# Side-chain edits in a minibinder for a Lactobacillaceae cell division protein

The target is a protein from Lactobacillaceae, annotated as a cell division protein; the sequence may cover just one domain.

Target sequence: MSGLNKTYLPHKGDIVLLNFDPSVGHEIRKYRPAVVLSTSRYSQLTQLCLVAPITDADHNHLVGDGLLIKINSKKVDGFVNPLQMHTFDYKLRHLQFVGKLSPVTLDRVLKTVYWIINAREE

The starting binder is a helical miniprotein of 84 residues: MIVSKAQMGRLYRATERLKERGGPKRQSFQIAALAIESAYDEETGEYVLEEQHLDVFRDVLEDVEESDPEAAEVKQLIIDVLNQ

Co-folded model of the target and the binder:
């Protein structure tokens, strides 16, 4: 039983590397780091995970708008972009675990996601 | 594919140096370094490269300009890995 399956199960707050392709238009492309927003229980039930990509600060004009959440960890730096949330099959997208987001930063990301989803049509 | 610690160590250090240098291709080097770390199998002590790791390396070769002399070492080390 032990050692037969080392399949990674994503947990909320994990930082992962995954392939965002195929994509079209303005969608993010290629292998990028991302933050897992969904729980491991969600993934066990659905075989999916919800992620927000981490983008480079140097070329993202949205940094000045306050919509991106800066992260600085030992392994990963950049900005979490909750505006491009994706739900993916975590096995077929070959998610690779690379670290964990601090609880404080994760809370900021989740608050931004909350506001995106709960914004009203006026 | 299994790759020696010495070969991957050289690639990892060169990649980290270019990530720390900064500039417009910094994220490409960050992604490469993350892929190298994810390929390390703690149980065997070896680097095990699967297709997703090789895809990352191919993306780096595509993203980094030939005219960047500081990146030449990283590109050559990647080419050496891909040609095994």
């Amino acid at each position: 039983m032990s050692g037969l399956n080392k399949t990674y199960l994503p947990h909320k707050g994990d930082i992962v590397l995954l392939n965002f392709d195929p994509s079209v238009g303005h969608e993010i492309r290629k292998y990028r780091p991302a933050v897992v927003l969904s729980t491991s229980r969600y993934s066990q039930l659905t075989q999916l995970c919800l992620v927000a990509p981490i983008t480079d600060a140097d070329h993202n004009h949205l940094v000045g708008d306050g919509l991106l959440i800066k992260i600085n960890s030992k392994k990963v730096d950049g900005f979490v972009n909750p505006l491009q949330m994706h739900t993916f099959d975590y096995k077929l997208r070959h998610l690779q675990f690379v670290g964990k987001l601090s609880p404080v930063t994760l809370d900021r990301v989740l608050k931004t996601v909350y506001w995106i989803i709960n914004a009203r049509e006026e | 594919m299994i790759v020696s610690k010495a070969q991957m160590g050289r690639l990892y250090r060169a990649t980290e140096r270019l990530k720390e240098r900064g500039g417009p291709k910094r994220q490409s080097f960050q992604i490469a370094a993350l892929a190298i770390e994810s390929a390390y199998d703690e149980e065997t002590g070896e680097y095990v490269l699967e297709e997703q790791h090789l895809d990352v390396f191919r993306d780096v070769l595509e993203d980094v300009e030939e005219s960047d002399p500081e990146a030449a070492e990283v590109k050559q080390l990647i080419i050496d890995v891909l040609n095994q």

The target's site combines strand residues, including Leu17, Tyr31, Pro33 and Gln96, with loops carrying Asp56 and the stretch from Lys74 to Gly78. The binder faces it mainly with its second and third helices. All structures and outcomes here come from a prediction model, and none is an experimental measurement. Each design is made from the running best, initially the starting binder, and compared with it.

## Design 1: E37N and D55N

E37N with D55N leaves predicted affinity about the same. In helix 2, Asn37 gives up the salt bridge from Glu37 to target Lys75, while Asn55 in helix 3 still rests against target Tyr31. The bridge appears dispensable here. Neither edit is kept.

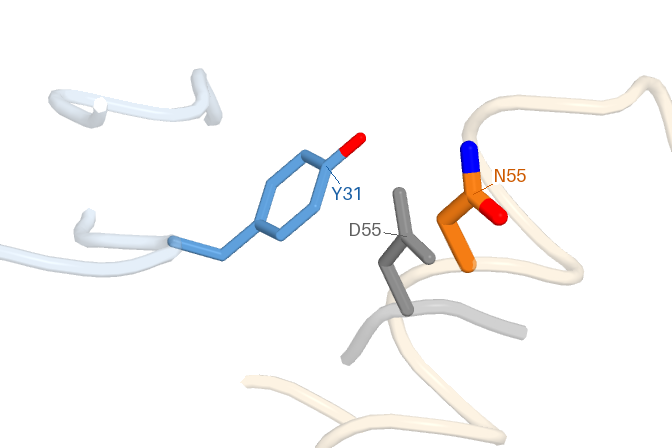
D55N beside target Tyr31, with the old side chain gray, the new one orange and target residues blue. Dashes in these pictures mark polar contacts in a single prediction; the text goes by what most predictions agree on, which may be fewer bonds.

## Design 2: Q30E and E46G

With Q30E and E46G, the binder is about as likely to bind, by the model. Glu30 in helix 2 preserves the glutamine's contact with target Val76 and hydrogen bond to the target Asp77 backbone, but brings two negative charges together. Binder Arg26 loses its bridge to that aspartate. Loop position 46 stays off the interface, and both edits are dropped.

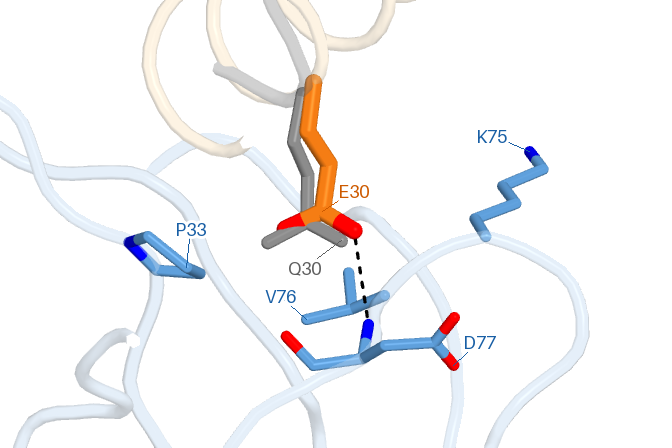
Q30E with target Pro33, Lys75, Val76 and Asp77.

## Design 3: R26I and A35R

No real change in affinity is expected from R26I and A35R, both in helix 2. Ile26 cannot form the arginine's salt bridges to target Asp56 and Asp77. However, Arg35 reaches target Leu17 and hydrogen-bonds to target Tyr31, and the binder repositions, with its Lys19 now bridging to Asp77. These gains may offset the loss. The running best stands.

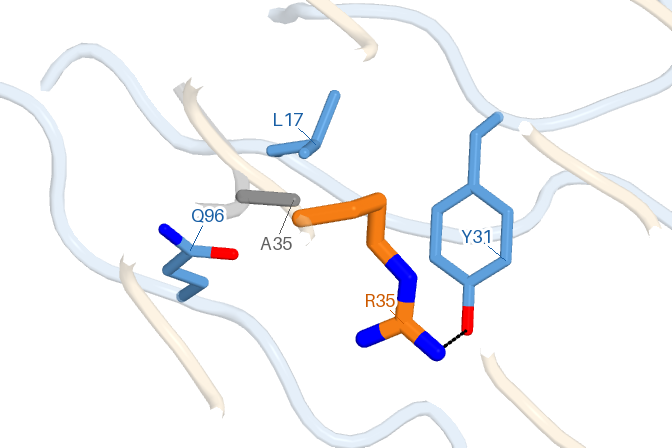
A35R with target Leu17, Tyr31 and Gln96.

## Design 4: K19H and P24S

K19H and P24S make little difference to predicted binding. In helix 1, Lys19 hydrogen-bonds to the target Lys75 backbone; His19 bonds to target Asp77 instead, keeping a polar link to the same loop. Loop residue 24 only grazes the target in either form. Neither edit is retained.

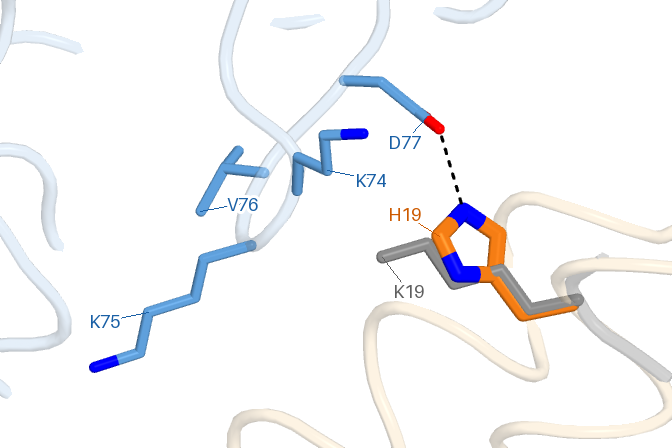
K19H with target Lys74, Lys75, Val76 and Asp77.

## Design 5: T15S and Q27M

The design with T15S and Q27M is more likely to bind, by the model. In helix 2, Gln27 hydrogen-bonds to the target Ile54 backbone and touches target Thr55 and Asp56. Met27 gives up the bond but extends its contacts to target Arg32 and Pro33, as a flexible nonpolar chain can. Position 15 in helix 1 makes no lasting contact, so methionine is the likelier cause, though it is not tested alone. This becomes the running best.

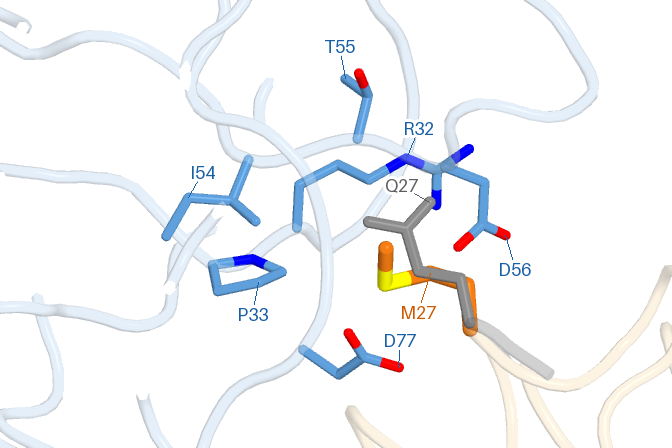
Q27M with target Arg32, Pro33, Ile54, Thr55, Asp56 and Asp77.

## Design 6: F29Y and S38V

Predicted affinity holds roughly level with F29Y and S38V, both in helix 2. Val38 replaces the serine's hydrogen bond to target Gln96 with packing against that residue, apparently an even exchange here. Position 29 remains out of contact. The pair is not adopted.

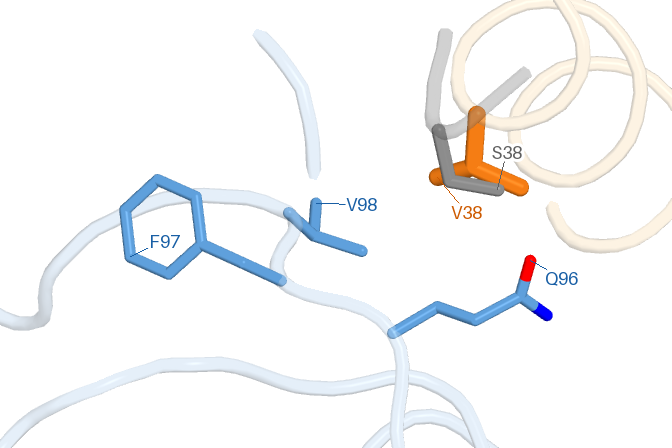
S38V with target Gln96, Phe97 and Val98.

## Design 7: E50Q and V81I

E50Q plus V81I is expected neither to enhance nor to reduce affinity. Loop residue Glu50 merely brushes target Leu4, Gln50 loses even that, and position 81 in helix 4 does not engage the target. The running best is unchanged.

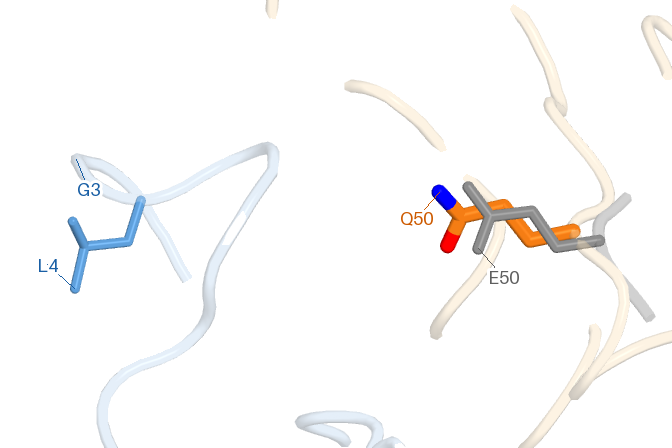
E50Q near target Gly3 and Leu4.

## Design 8: Q30A and D55L

Q30A and D55L make the binder far less likely to bind, by the model, which can no longer place it reliably. Alanine is too short to fill the place of Gln30 against target Val76 and Asp77, and its side chain cannot hydrogen-bond. Leu55 replaces a charged residue beside target Tyr31. Either edit could be responsible, and both are discarded.

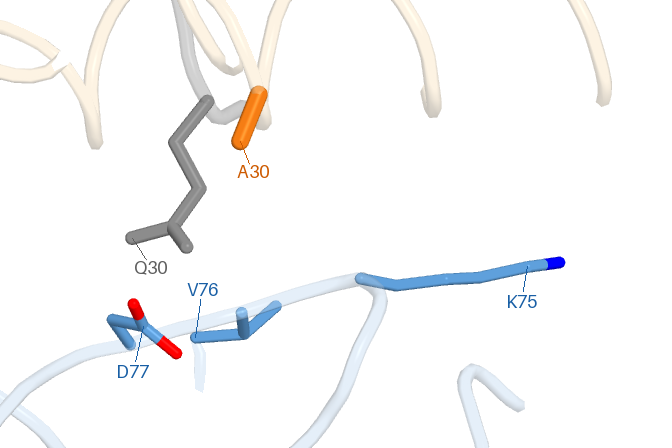
Q30A with target Lys75, Val76 and Asp77.

## Design 9: R26I and I31T

Combining R26I with I31T is expected to reduce affinity. Ile26 again forfeits both salt bridges, now without Arg35 to add contacts. The smaller Thr31 in helix 2 keeps the isoleucine's contact with target Tyr31 but loses target Leu17. Both losses may contribute, and the design is set aside.

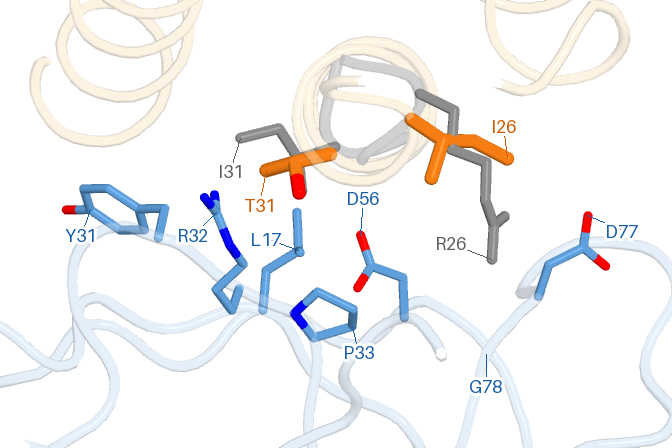
I31T and R26I with target Leu17, Tyr31, Pro33, Asp56 and Asp77.

## Design 10: K19S and D63S

By the model, binding is less likely after K19S and D63S. Lys19 in the running best hydrogen-bonds to the backbone of target Lys74 and Lys75, which serine seems too short to reach. Asp63 in helix 3 only skims target Lys30, so its replacement probably matters less. Neither edit goes forward.

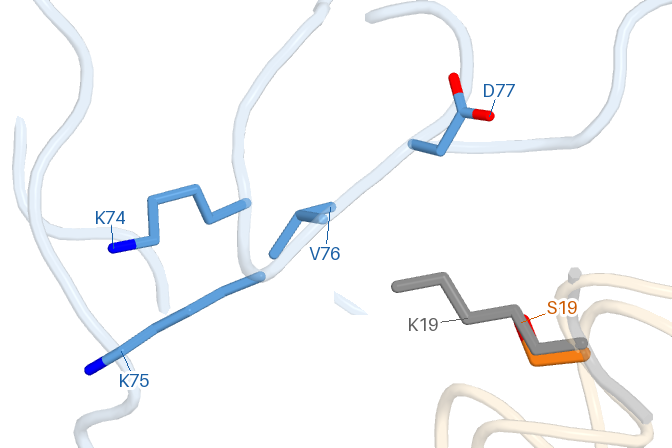
K19S with target Lys74, Lys75, Val76 and Asp77.

## Design 11: I31T and V81I

I31T with V81I leaves expected affinity essentially unchanged. Thr31 this time touches both target Leu17 and Tyr31, as isoleucine does, and Ile81 makes no contact. Threonine thus seems tolerated, which points toward R26I as the main cost in design 9. The edits are not kept.

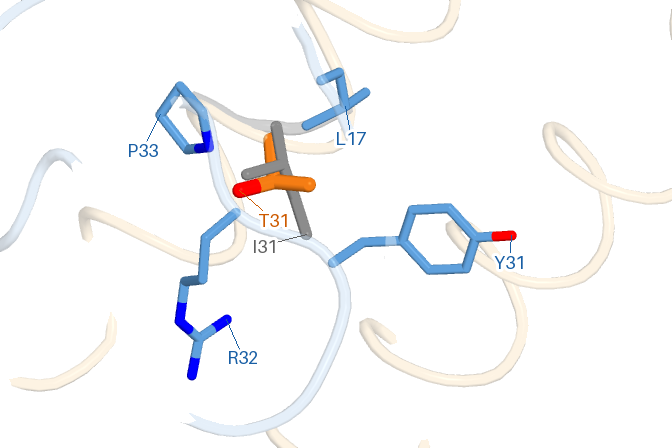
I31T with target Leu17, Tyr31, Arg32 and Pro33.

## Design 12: K19R and A35I

A reduction in affinity is expected from K19R and A35I. Arg19 keeps the backbone bond to target Lys74 and trades the one to Lys75 for a salt bridge with target Asp77. Ile35 presses on target Leu17, which alanine hardly reaches, while binder Ile31 and Leu34 lose target Tyr31 and Pro33, respectively. Added bulk may disturb these neighbors, but the contacts give no clear cause. The running best stays.

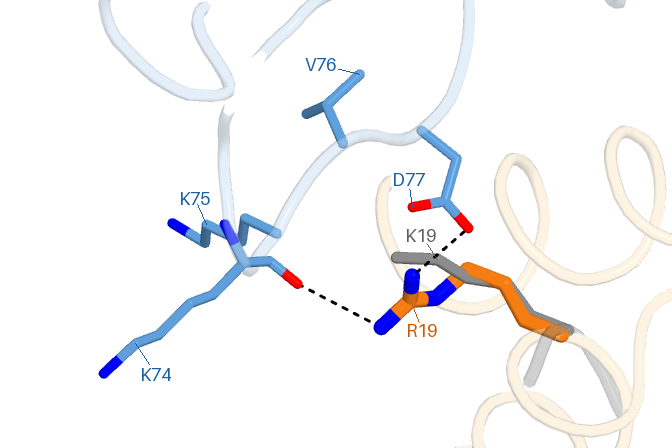
K19R with target Lys74, Lys75, Val76 and Asp77.

## Design 13: I31T and S38V

Together, I31T and S38V are expected to enhance affinity greatly. In place of the serine's hydrogen bond, Val38 lies against target Leu17 and Gln96 and forms a backbone hydrogen bond with Gln96. Thr31 withdraws to light contact with target Tyr31 and Pro33, and binder Leu34 gains target Leu17.

Neither edit helps with its other partners in designs 6, 9 and 11, so the two appear to cooperate. Shrinking residue 31 may let Leu34 and Val38 settle onto the nonpolar patch at Leu17. This is the new running best.

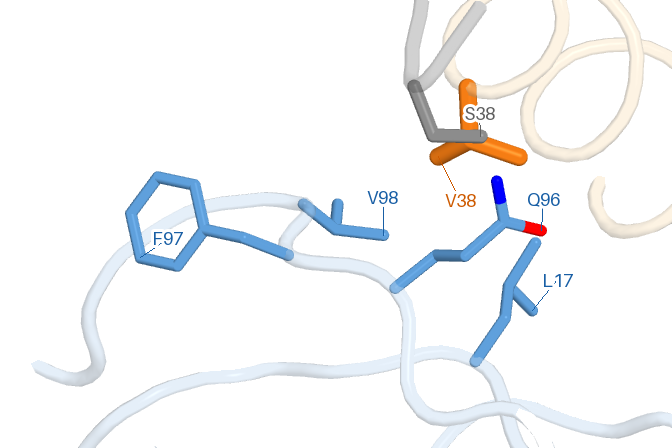
S38V with target Leu17, Gln96, Phe97 and Val98.

## Design 14: R26N and L34I

With R26N and L34I, the binder is much less likely to bind, by the model. Asn26 offers a hydrogen bond to target Asp56 in place of salt bridges to both aspartates. Ile34 in helix 2 swaps the leucine's contact with target Lys75 for Val98, and binder Val38 loses both target Leu17 and its backbone bond to Gln96. Lost charge and altered branching may both count. The edits are rejected.

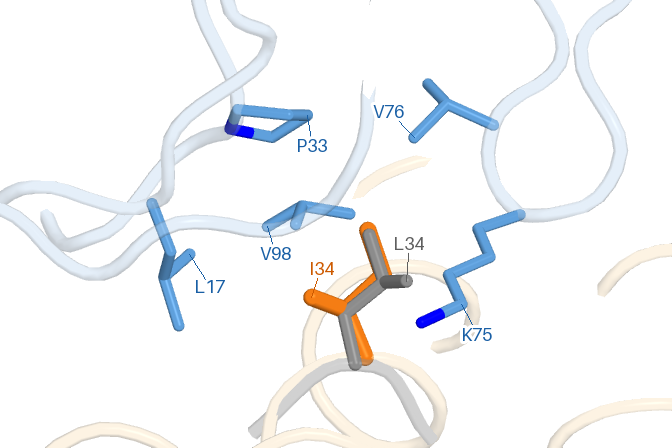
L34I with target Leu17, Pro33, Lys75, Val76 and Val98.

## Design 15: R26F and M27S

R26F and M27S are expected to reduce affinity. Phe26 lies against target Asp56 and Asp77 but cannot complement their charge. Met27 now touches both aspartates, whereas the short Ser27 reaches only Asp56. Either change could weaken the hold on these loops, and neither is kept.

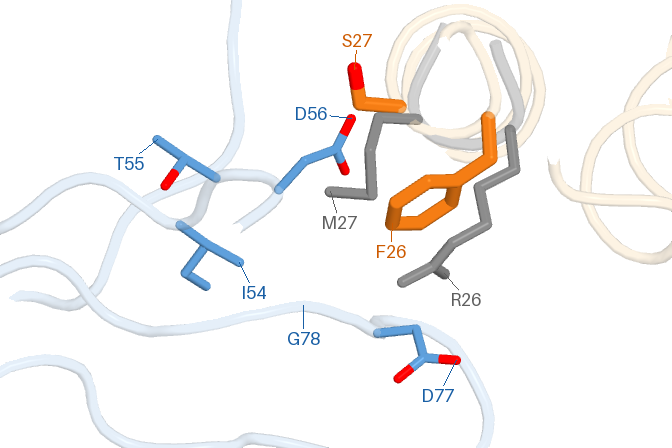
M27S and R26F with target Ile54, Thr55, Asp56, Asp77 and Gly78.

## Design 16: L34A and E42P

Expected affinity falls sharply with L34A and E42P. Leu34 spans target Leu17, Pro33, Lys75 and Val76, while Ala34 retains only Leu17, probably leaving a gap in the interface. Loop position 42 does not touch the target, although proline could alter the binder's backbone. The design is dropped.

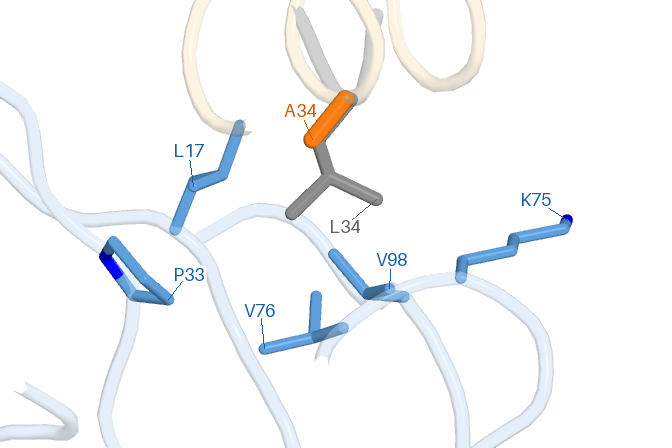
L34A with target Leu17, Pro33, Lys75, Val76 and Val98.

## Design 17: M27Q and Q52N

M27Q and Q52N leave the binder less likely to bind, by the model. Gln27 touches target Thr55 and Asp56 but loses Asp77, as do binder Lys19 and Gln30 in their packing. In helix 3, the shorter Asn52 keeps target Tyr31 and trades target His94 for a hydrogen bond to target Asn19. The result fits a preference for methionine at 27 without isolating it. Neither edit is retained.

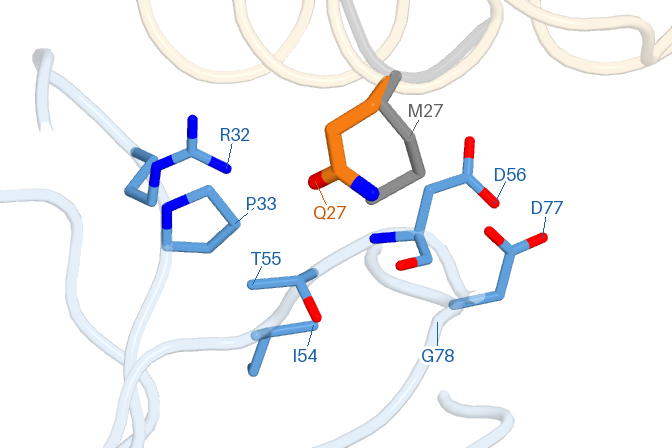
M27Q with target Arg32, Pro33, Thr55, Asp56 and Asp77.

## The final design and what the target favors

Design 13 is the best overall, carrying T15S, Q27M, I31T and S38V. It is far more likely to bind than the starting design, by the model, and its interface is predicted with confidence.

Final sequence: MIVSKAQMGRLYRASERLKERGGPKRMSFQTAALAIEVAYDEETGEYVLEEQHLDVFRDVLEDVEESDPEAAEVKQLIIDVLNQ

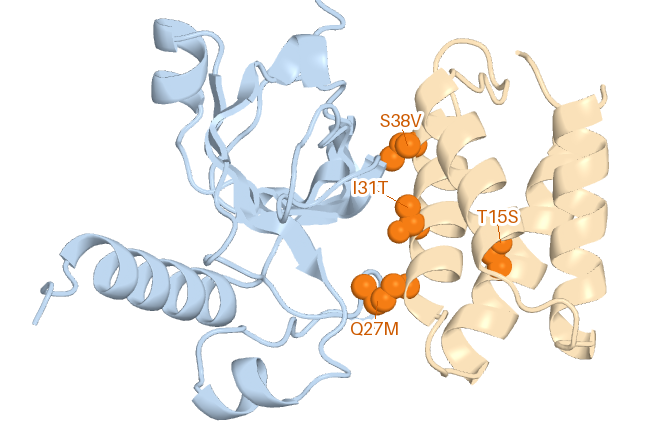
The final complex, with the target pale blue, the binder pale orange and side chains that differ from the start as orange spheres.

Because the edits come in pairs, single-position preferences remain inferences. The predictions favor a nonpolar center on helix 2: Leu34 across target Leu17, Pro33 and Val76, and Val38 against target Leu17 and Gln96, paired with the small Thr31.

Around the target's Asp56 and Asp77, they favor a positive Arg26, a long, flexible Met27 and a side chain at 30 able to hydrogen-bond to the backbone, such as glutamine. Binder position 19 suits lysine, or possibly histidine, reaching the target's Lys75 loop. In helix 3, Gln52 and Val56 cover target Tyr31 and His53 hydrogen-bonds to target Gln96, though of these only Gln52 is varied.

The predictions argue against alanine or isoleucine at 34, serine at 19 or 27, the Ala30–Leu55 and Arg19–Ile35 pairs, and removing the charge at 26 without compensating contacts.